Biochemist: The target is a DUF1652 domain-containing protein from an unclassified Pseudomonas: MFLSALELRNIIESSFLPKRCQCTLSPELSMTVKVYADSQTDNLDLFVTGIDASGLNGCREINELVAQLRTRQHQPHPMDFQPQPRMSKAL

The starting binder is: SSEEEKEEILREFRDFFMSIIRLLKSGGAKSSGSLKRFLLEFIRDNIELMREQGFSDEEIRELVNFHREAAKVLDPDFREEMLREFERFMRQ

Structure prediction before any mutation:
Amino acid sequence: MFLSALELRNIIESSFLPKRCQCTLSPELSMTVKVYADSQTDNLDLFVTGIDASGLNGCREINELVAQLRTRQHQPHPMDFQPQPRMSKAL
Amino acid sequence: SSEEEKEEILREFRDFFMSIIRLLKSGGAKSSGSLKRFLLEFIRDNIELMREQGFSDEEIRELVNFHREAAKVLDPDFREEMLREFERFMRQ
């Protein structure tokens, strides 16, 4: 599966509605995601940097990223992304 | 608990599916090819993961019913293709 940068960003941003989400992608394919806590202020619910978008080539990778971002909500300080296994019975 | 984990998985699948549906609806035919293929792969991967995680056939069919209702806003040819793929994977 191959998505454009715009399609990828739109999928990420739409995954956090109704919260406003800003997803930016550098020329080096480093992604930053901000999710805002509410509509009344610019308080952040999530601020993650350093996401390696070069490996986001399929639906499973993108869905796993979204799931990991959702588990990290309520972390308003910028954090470099650290991939985790989504689910593992071995853990 | 495993029941709580299964509910979280279902919520994630439904939420992500709806984000794709919104993009397909808003983008019209111009953006549809790669995004439609992406959605079909998503359906396949969801069924495979649900079986790996111990979901029953009834639980998986509840997700199918959600997909069917949400897909009403899509063009008929793609909706039929999506539903055929889902039924094919349910038979595996």

Structural biologist: Every structure and binding outcome here is a prediction from a modeled interface, not a measurement.

Biochemist: The first trial is L23→K + L49→Y, in the binder's first and second helices. The starting design has no reliable placement on the target, so neither leucine has known partners. Is binding lost?

Structural biologist: Yes, predicted binding declines. The variant can't be placed either, so no contact explains why. The start remains the current lead.

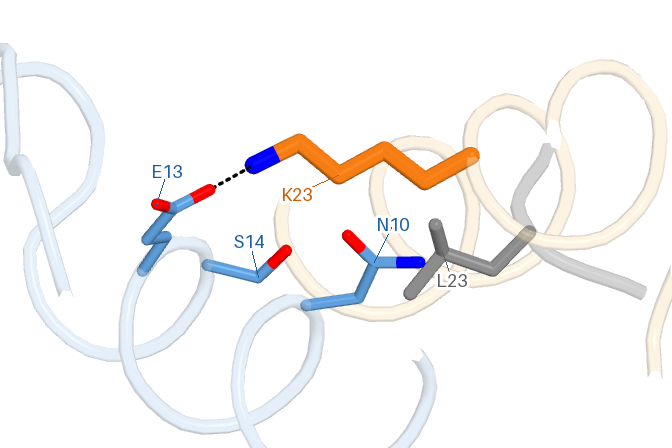
L23→K near target N10, E13 and S14, with the old binder laid onto the new pose, the old side chain gray, the new one orange and target residues blue. These views use one predicted model apiece and draw its polar contacts as dashes; the text counts only contacts that most of the models share.

Biochemist: Could F13→H + D15→S in the first helix + R37→Y in the second, all without known partners, boost binding?

Structural biologist: No, predicted binding stays about level. The docking is still uncertain, and the changes are dropped.

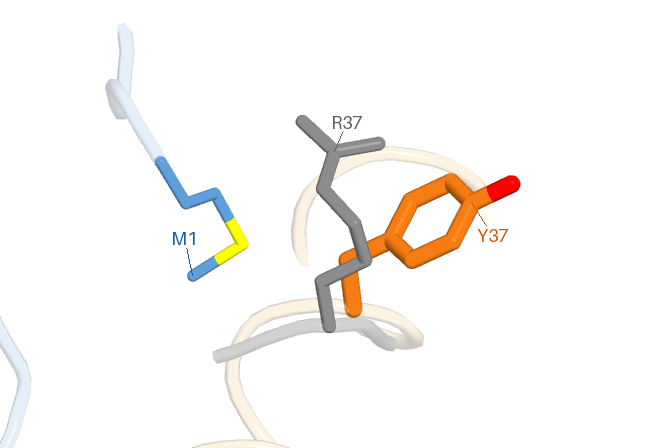
R37→Y near target M1.

Biochemist: From the same start, is binding lower or higher after D15→Y + E41→L + F42→S?

Structural biologist: Neither; it is computed to be essentially the same, with no dependable pose. The start stays.

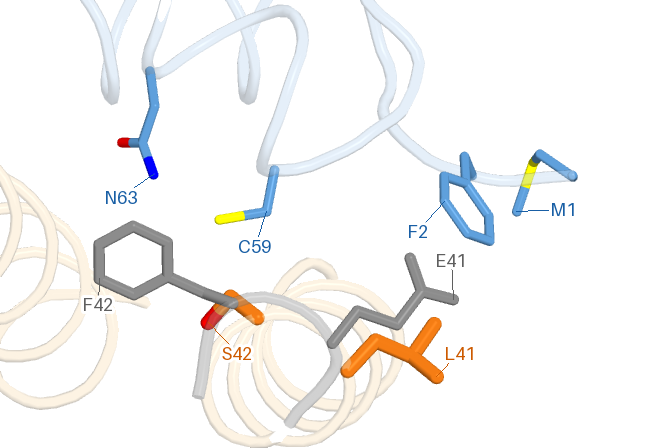
F42→S and E41→L near target M1, F2, C59 and N63.

Biochemist: How is the favorability of binding affected by E12→D + R22→N + S34→D, again with no contacts to go on?

Structural biologist: It goes down in the prediction, so these are discarded. Without a trustworthy complex, the cause is unclear.

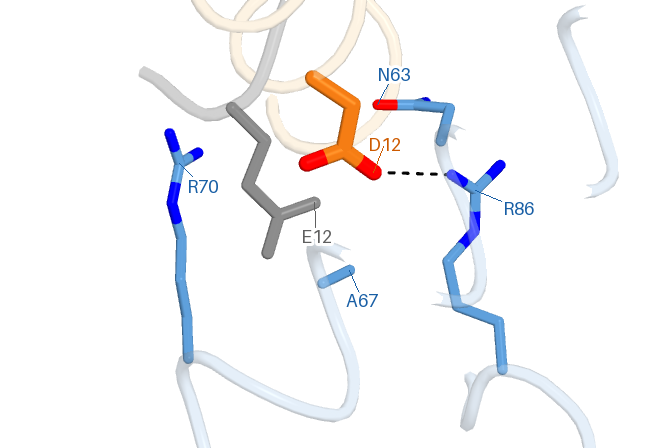
E12→D near target N63, A67, R70 and R86.

Biochemist: D57→R reverses a charge in the binder's third helix, where no partner is known. Does this variant lose affinity?

Structural biologist: No, predicted affinity is roughly preserved. The binder still finds no settled position, and D57 stays.

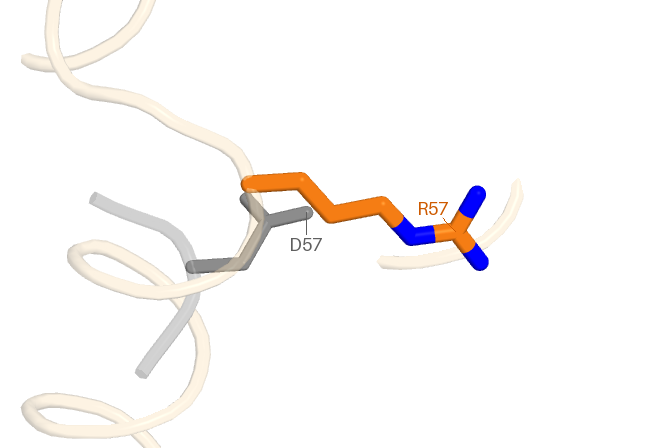
D57→R, with no target residue close enough to draw.

Biochemist: Is binding lost with E5→Y + N46→Q, in the first and second helices of the still unplaced binder?

Structural biologist: No, the model shows a gain, and this becomes the current lead. A credible pose appears, with Y5 lying against target R86 and K89 and Q46 making no consistent contact. A ring can rest along the hydrocarbon stems of those basic side chains, which may help, though neither change is tested alone.

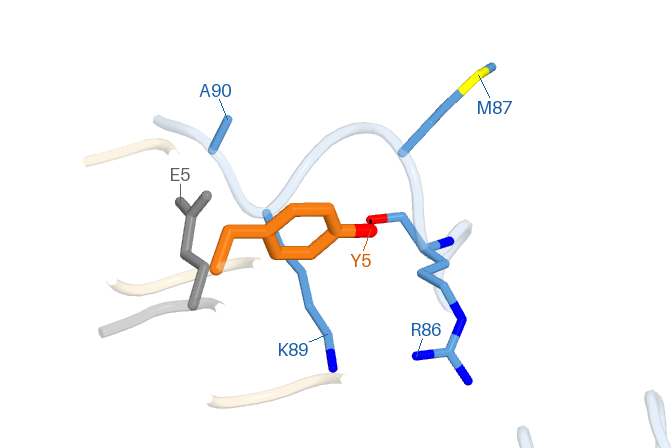
E5→Y near target R86, M87, K89 and A90.

Biochemist: In that lead, binder F16 nestles against target I11, I62, N63 and V66, and binder E41 touches target M1. Could F16→E + E41→D boost binding?

Structural biologist: No, predicted binding falls sharply, the pose becomes unreliable, and the pair is rejected. I suspect the cost of putting a carboxylate on a largely hydrophobic patch, though D41 could contribute.

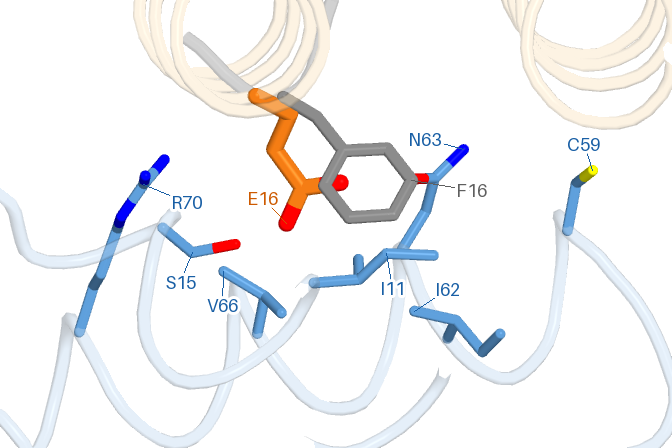
F16→E near target I11, I62, N63 and V66.

Biochemist: In the first helix, binder E8 has no lasting partner and I9 only grazes target R86. Is binding lower or higher after E8→Q + I9→Q?

Structural biologist: Neither; the prediction hardly moves, and the lead stands. Both glutamines brush target R86, and binder R37 picks up target F2. Positions 8 and 9 seem peripheral enough to tolerate polar side chains.

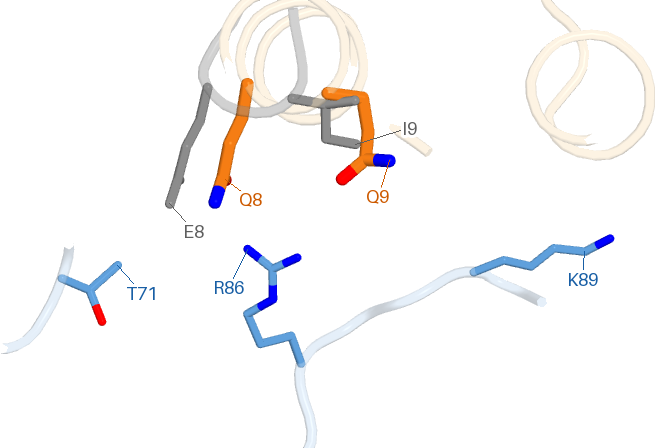
I9→Q and E8→Q near target T71, R86 and K89.

Biochemist: Binder L35, in the second helix, rests on target I11. How does L35→I affect the favorability of binding?

Structural biologist: It is essentially unaffected in the model, so L35 stays. Isoleucine keeps target I11 and adds E7. Binder I20 also reaches I11, while L23 leaves target S14. Either aliphatic shape apparently covers this spot adequately.

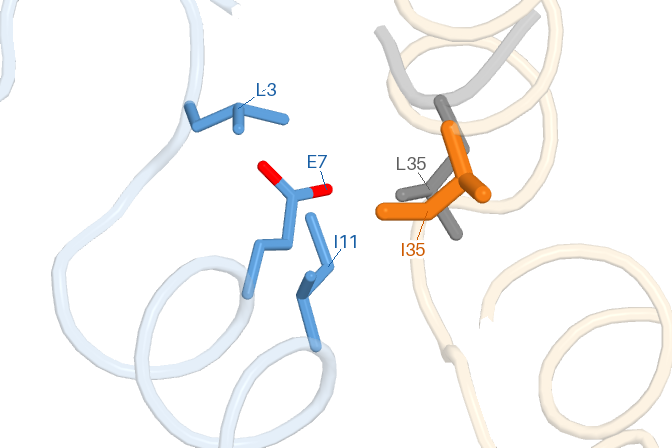
L35→I near target L3, E7 and I11.

Biochemist: Binder E12 touches target A67 and forms a salt bridge with R86, while binder E41 sits against target M1. Does the E12→H + E41→D variant lose affinity?

Structural biologist: No, it gains predicted affinity and becomes the current lead. H12 hydrogen-bonds to target N63, including its backbone, and to R70, and packs against V66, A67 and L91. D41 now meets target C59. Elsewhere, binder I20 gains target I11 and Q53 bonds to the backbone of S88, while binder D15 loses its salt bridge to R70 and F16 leaves I62.

Histidine offers both a flat ring and hydrogen bonding, which plausibly suits this partly polar surface, though D41 may share the credit. The presence of D41 here also points toward F16→E as the cause of the earlier collapse.

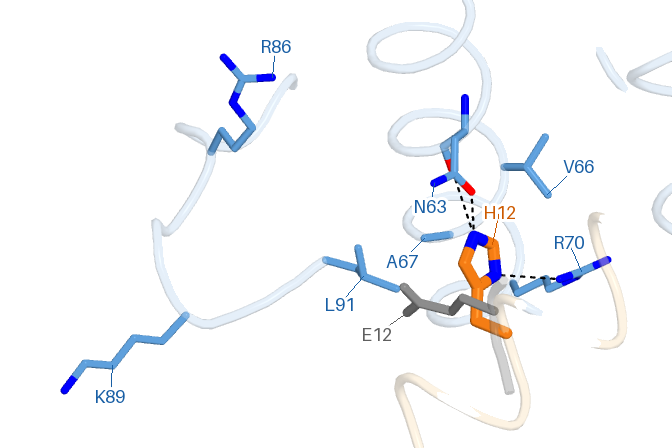
E12→H near target N63, V66, A67, R70 and L91.

Biochemist: Binder D45, in the second helix, touches target C59. Is binding lost with D45→M?

Structural biologist: No, predicted binding improves, making this the current lead. Methionine spans target C59, R60 and N63, although binder S19 loses its hold on target S15. With just one change, the gain belongs to position 45. An uncharged side chain probably lies more comfortably over the cysteine and the arginine's stem than aspartate does.

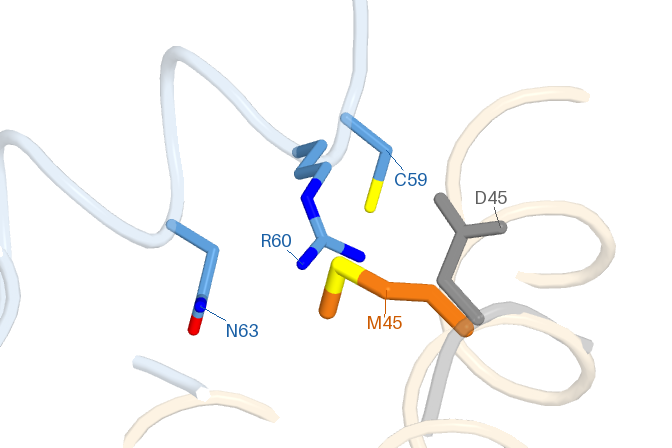
D45→M near target C59, R60 and N63.

Biochemist: With M45 covering those residues and binder L49 leaning on target R60, could M45→Q + L49→F boost binding?

Structural biologist: No, the computed loss is large, and the lead is unchanged. Q45 keeps target C59 and hydrogen-bonds to the backbone of R60, but loses N63. F49 leaves R60 for target L91. Binder Y5 gains a bond to the backbone of target S88, and S34 loses target F2. The new hydrogen bonds may not repay the lost packing around R60, but either change could be responsible.

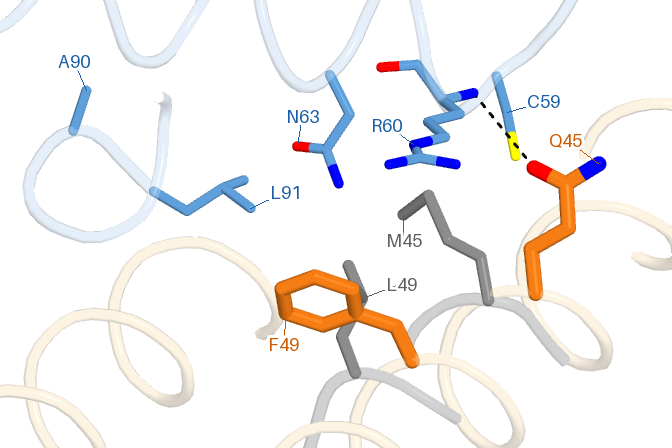
M45→Q and L49→F near target C59, R60, N63 and L91.

Biochemist: Binder F16 now contacts target I11, N63 and V66, and L35 contacts I11. Is binding lower or higher after F16→Y + L35→P?

Structural biologist: Lower, by prediction, so neither is kept. Y16 trades target V66 for I62 and hydrogen-bonds to the backbone of C59. P35 loses I11 and merely skims target L3 and E7. Other contacts shuffle: binder D15 regains its salt bridge to target R70, for example, while L23 loses N10. Proline may distort the second helix and uncover I11, though burying the tyrosine hydroxyl could also cost something.

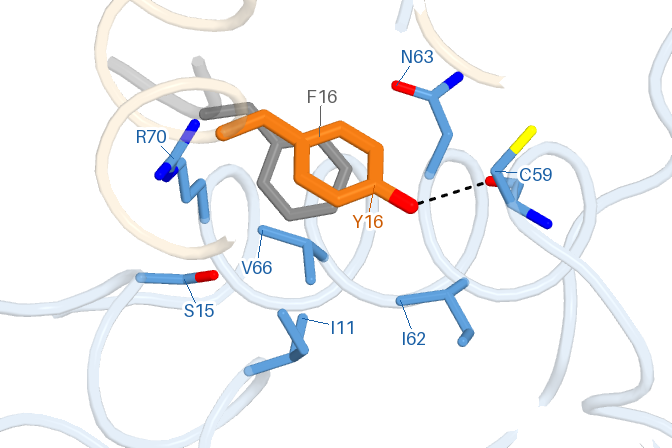
F16→Y near target I11, C59, I62, N63 and V66.

Biochemist: Binder F13 and D41 only lightly touch target N63 and C59, respectively. How is the favorability of binding affected by F13→Y + D41→S?

Structural biologist: It is predicted to stay about the same, and the lead holds. Y13 meets target L17, and S41 has no regular partner. The binder docks differently, though, so this says little about either side chain in the previous pose.

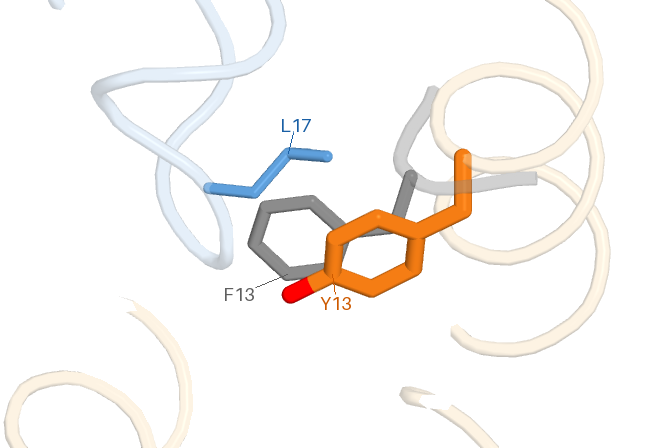
F13→Y near target L17, with the old binder laid onto the new pose.

Biochemist: Binder E8 still lacks a stable contact, and L49 lies on target R60. Does the E8→R + L49→F variant lose affinity?

Structural biologist: Yes, modeled affinity drops, and the pair is set aside. R8 packs against target L91 and hydrogen-bonds to its backbone, while F49 moves to target M87. Binder F42 shifts from target C59 to N63, and D41 settles on C59. Both variants carrying F49 abandon R60 at that position and fare worse, suggesting that leucine fits better, although the change is never isolated.

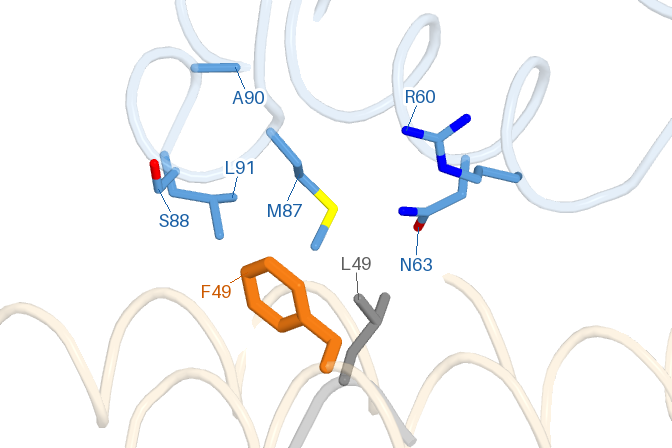
L49→F near target R60, N63, M87 and L91.

Biochemist: Binder I9 touches target L91, F42 touches C59, and M45 covers C59, R60 and N63. Is binding lost with I9→L + F42→L + M45→T?

Structural biologist: No, a gain is predicted, and this becomes the current lead. L9 has no persistent contact, L42 covers target C59 and N63, and T45 keeps C59 and R60. Binder E52 gains a salt bridge to target R60, H12 bonds to the backbone of N63, and D41 packs against C59. Binder S19 and R22 lose their bonds to target S14, and R22 leaves L17. Smaller side chains at 42 and 45 may let the second helix seat better, but the three changes can't be separated.

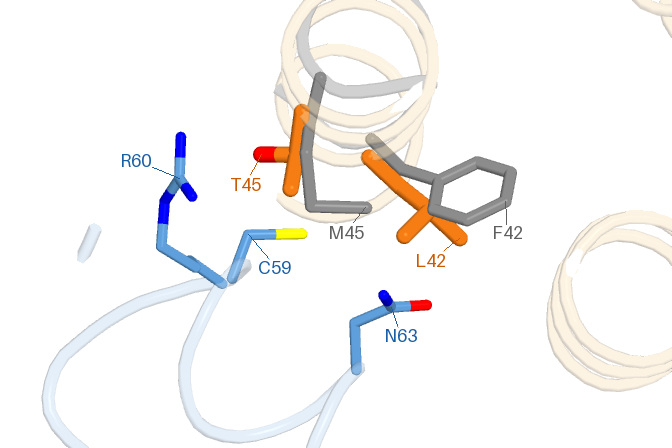
M45→T and F42→L near target C59, R60 and N63.

Biochemist: Which design is best overall?

Structural biologist: That last one, with a confidently modeled interface and far better predicted binding than the start. It carries E5→Y + I9→L + E12→H + E41→D + F42→L + D45→T + N46→Q: SSEEYKEELLRHFRDFFMSIIRLLKSGGAKSSGSLKRFLLDLIRTQIELMREQGFSDEEIRELVNFHREAAKVLDPDFREEMLREFERFMRQ

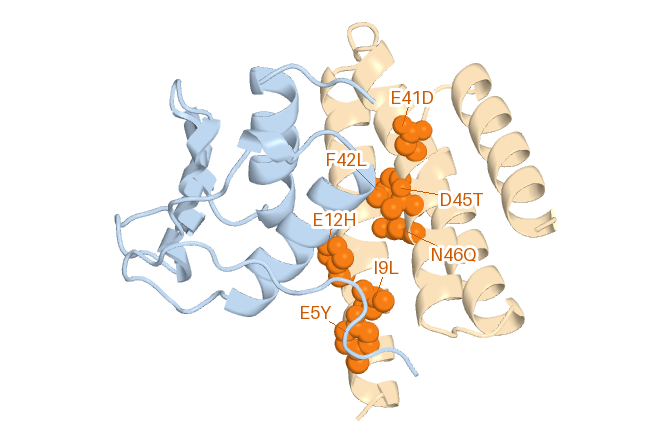
The final complex, with the target pale blue, the binder pale orange and side chains that differ from the start as orange spheres.

Biochemist: So what does this target want from a binder?

Structural biologist: The predictions favor two helices presenting a hydrophobic center with polar edges. Binder F16, I20, L23, L35 and F38 gather around target I11, with F16 extending to V66 and F38 to M1, L3, C59 and I62. Isoleucine also serves at 35. Beside that center, compact uncharged residues such as binder L42 and T45 cover target C59, with leucine at 49 against R60.

At the edges, the modeled interface has histidine at binder 12 bonding to target N63 and R70, acidic E48 and E52 pairing with target R60, serines 32 and 34 bonding to target E7, and tyrosine at 5 resting on target K89. Several of these positions are never varied, so their roles are inferred from contacts alone.

The predictions argue against aspartate at binder 45. More tentatively, since these come paired with other changes, they disfavor a charge at 16, proline at 35 and phenylalanine at 49, as well as trading hydrophobic packing for an extra hydrogen bond.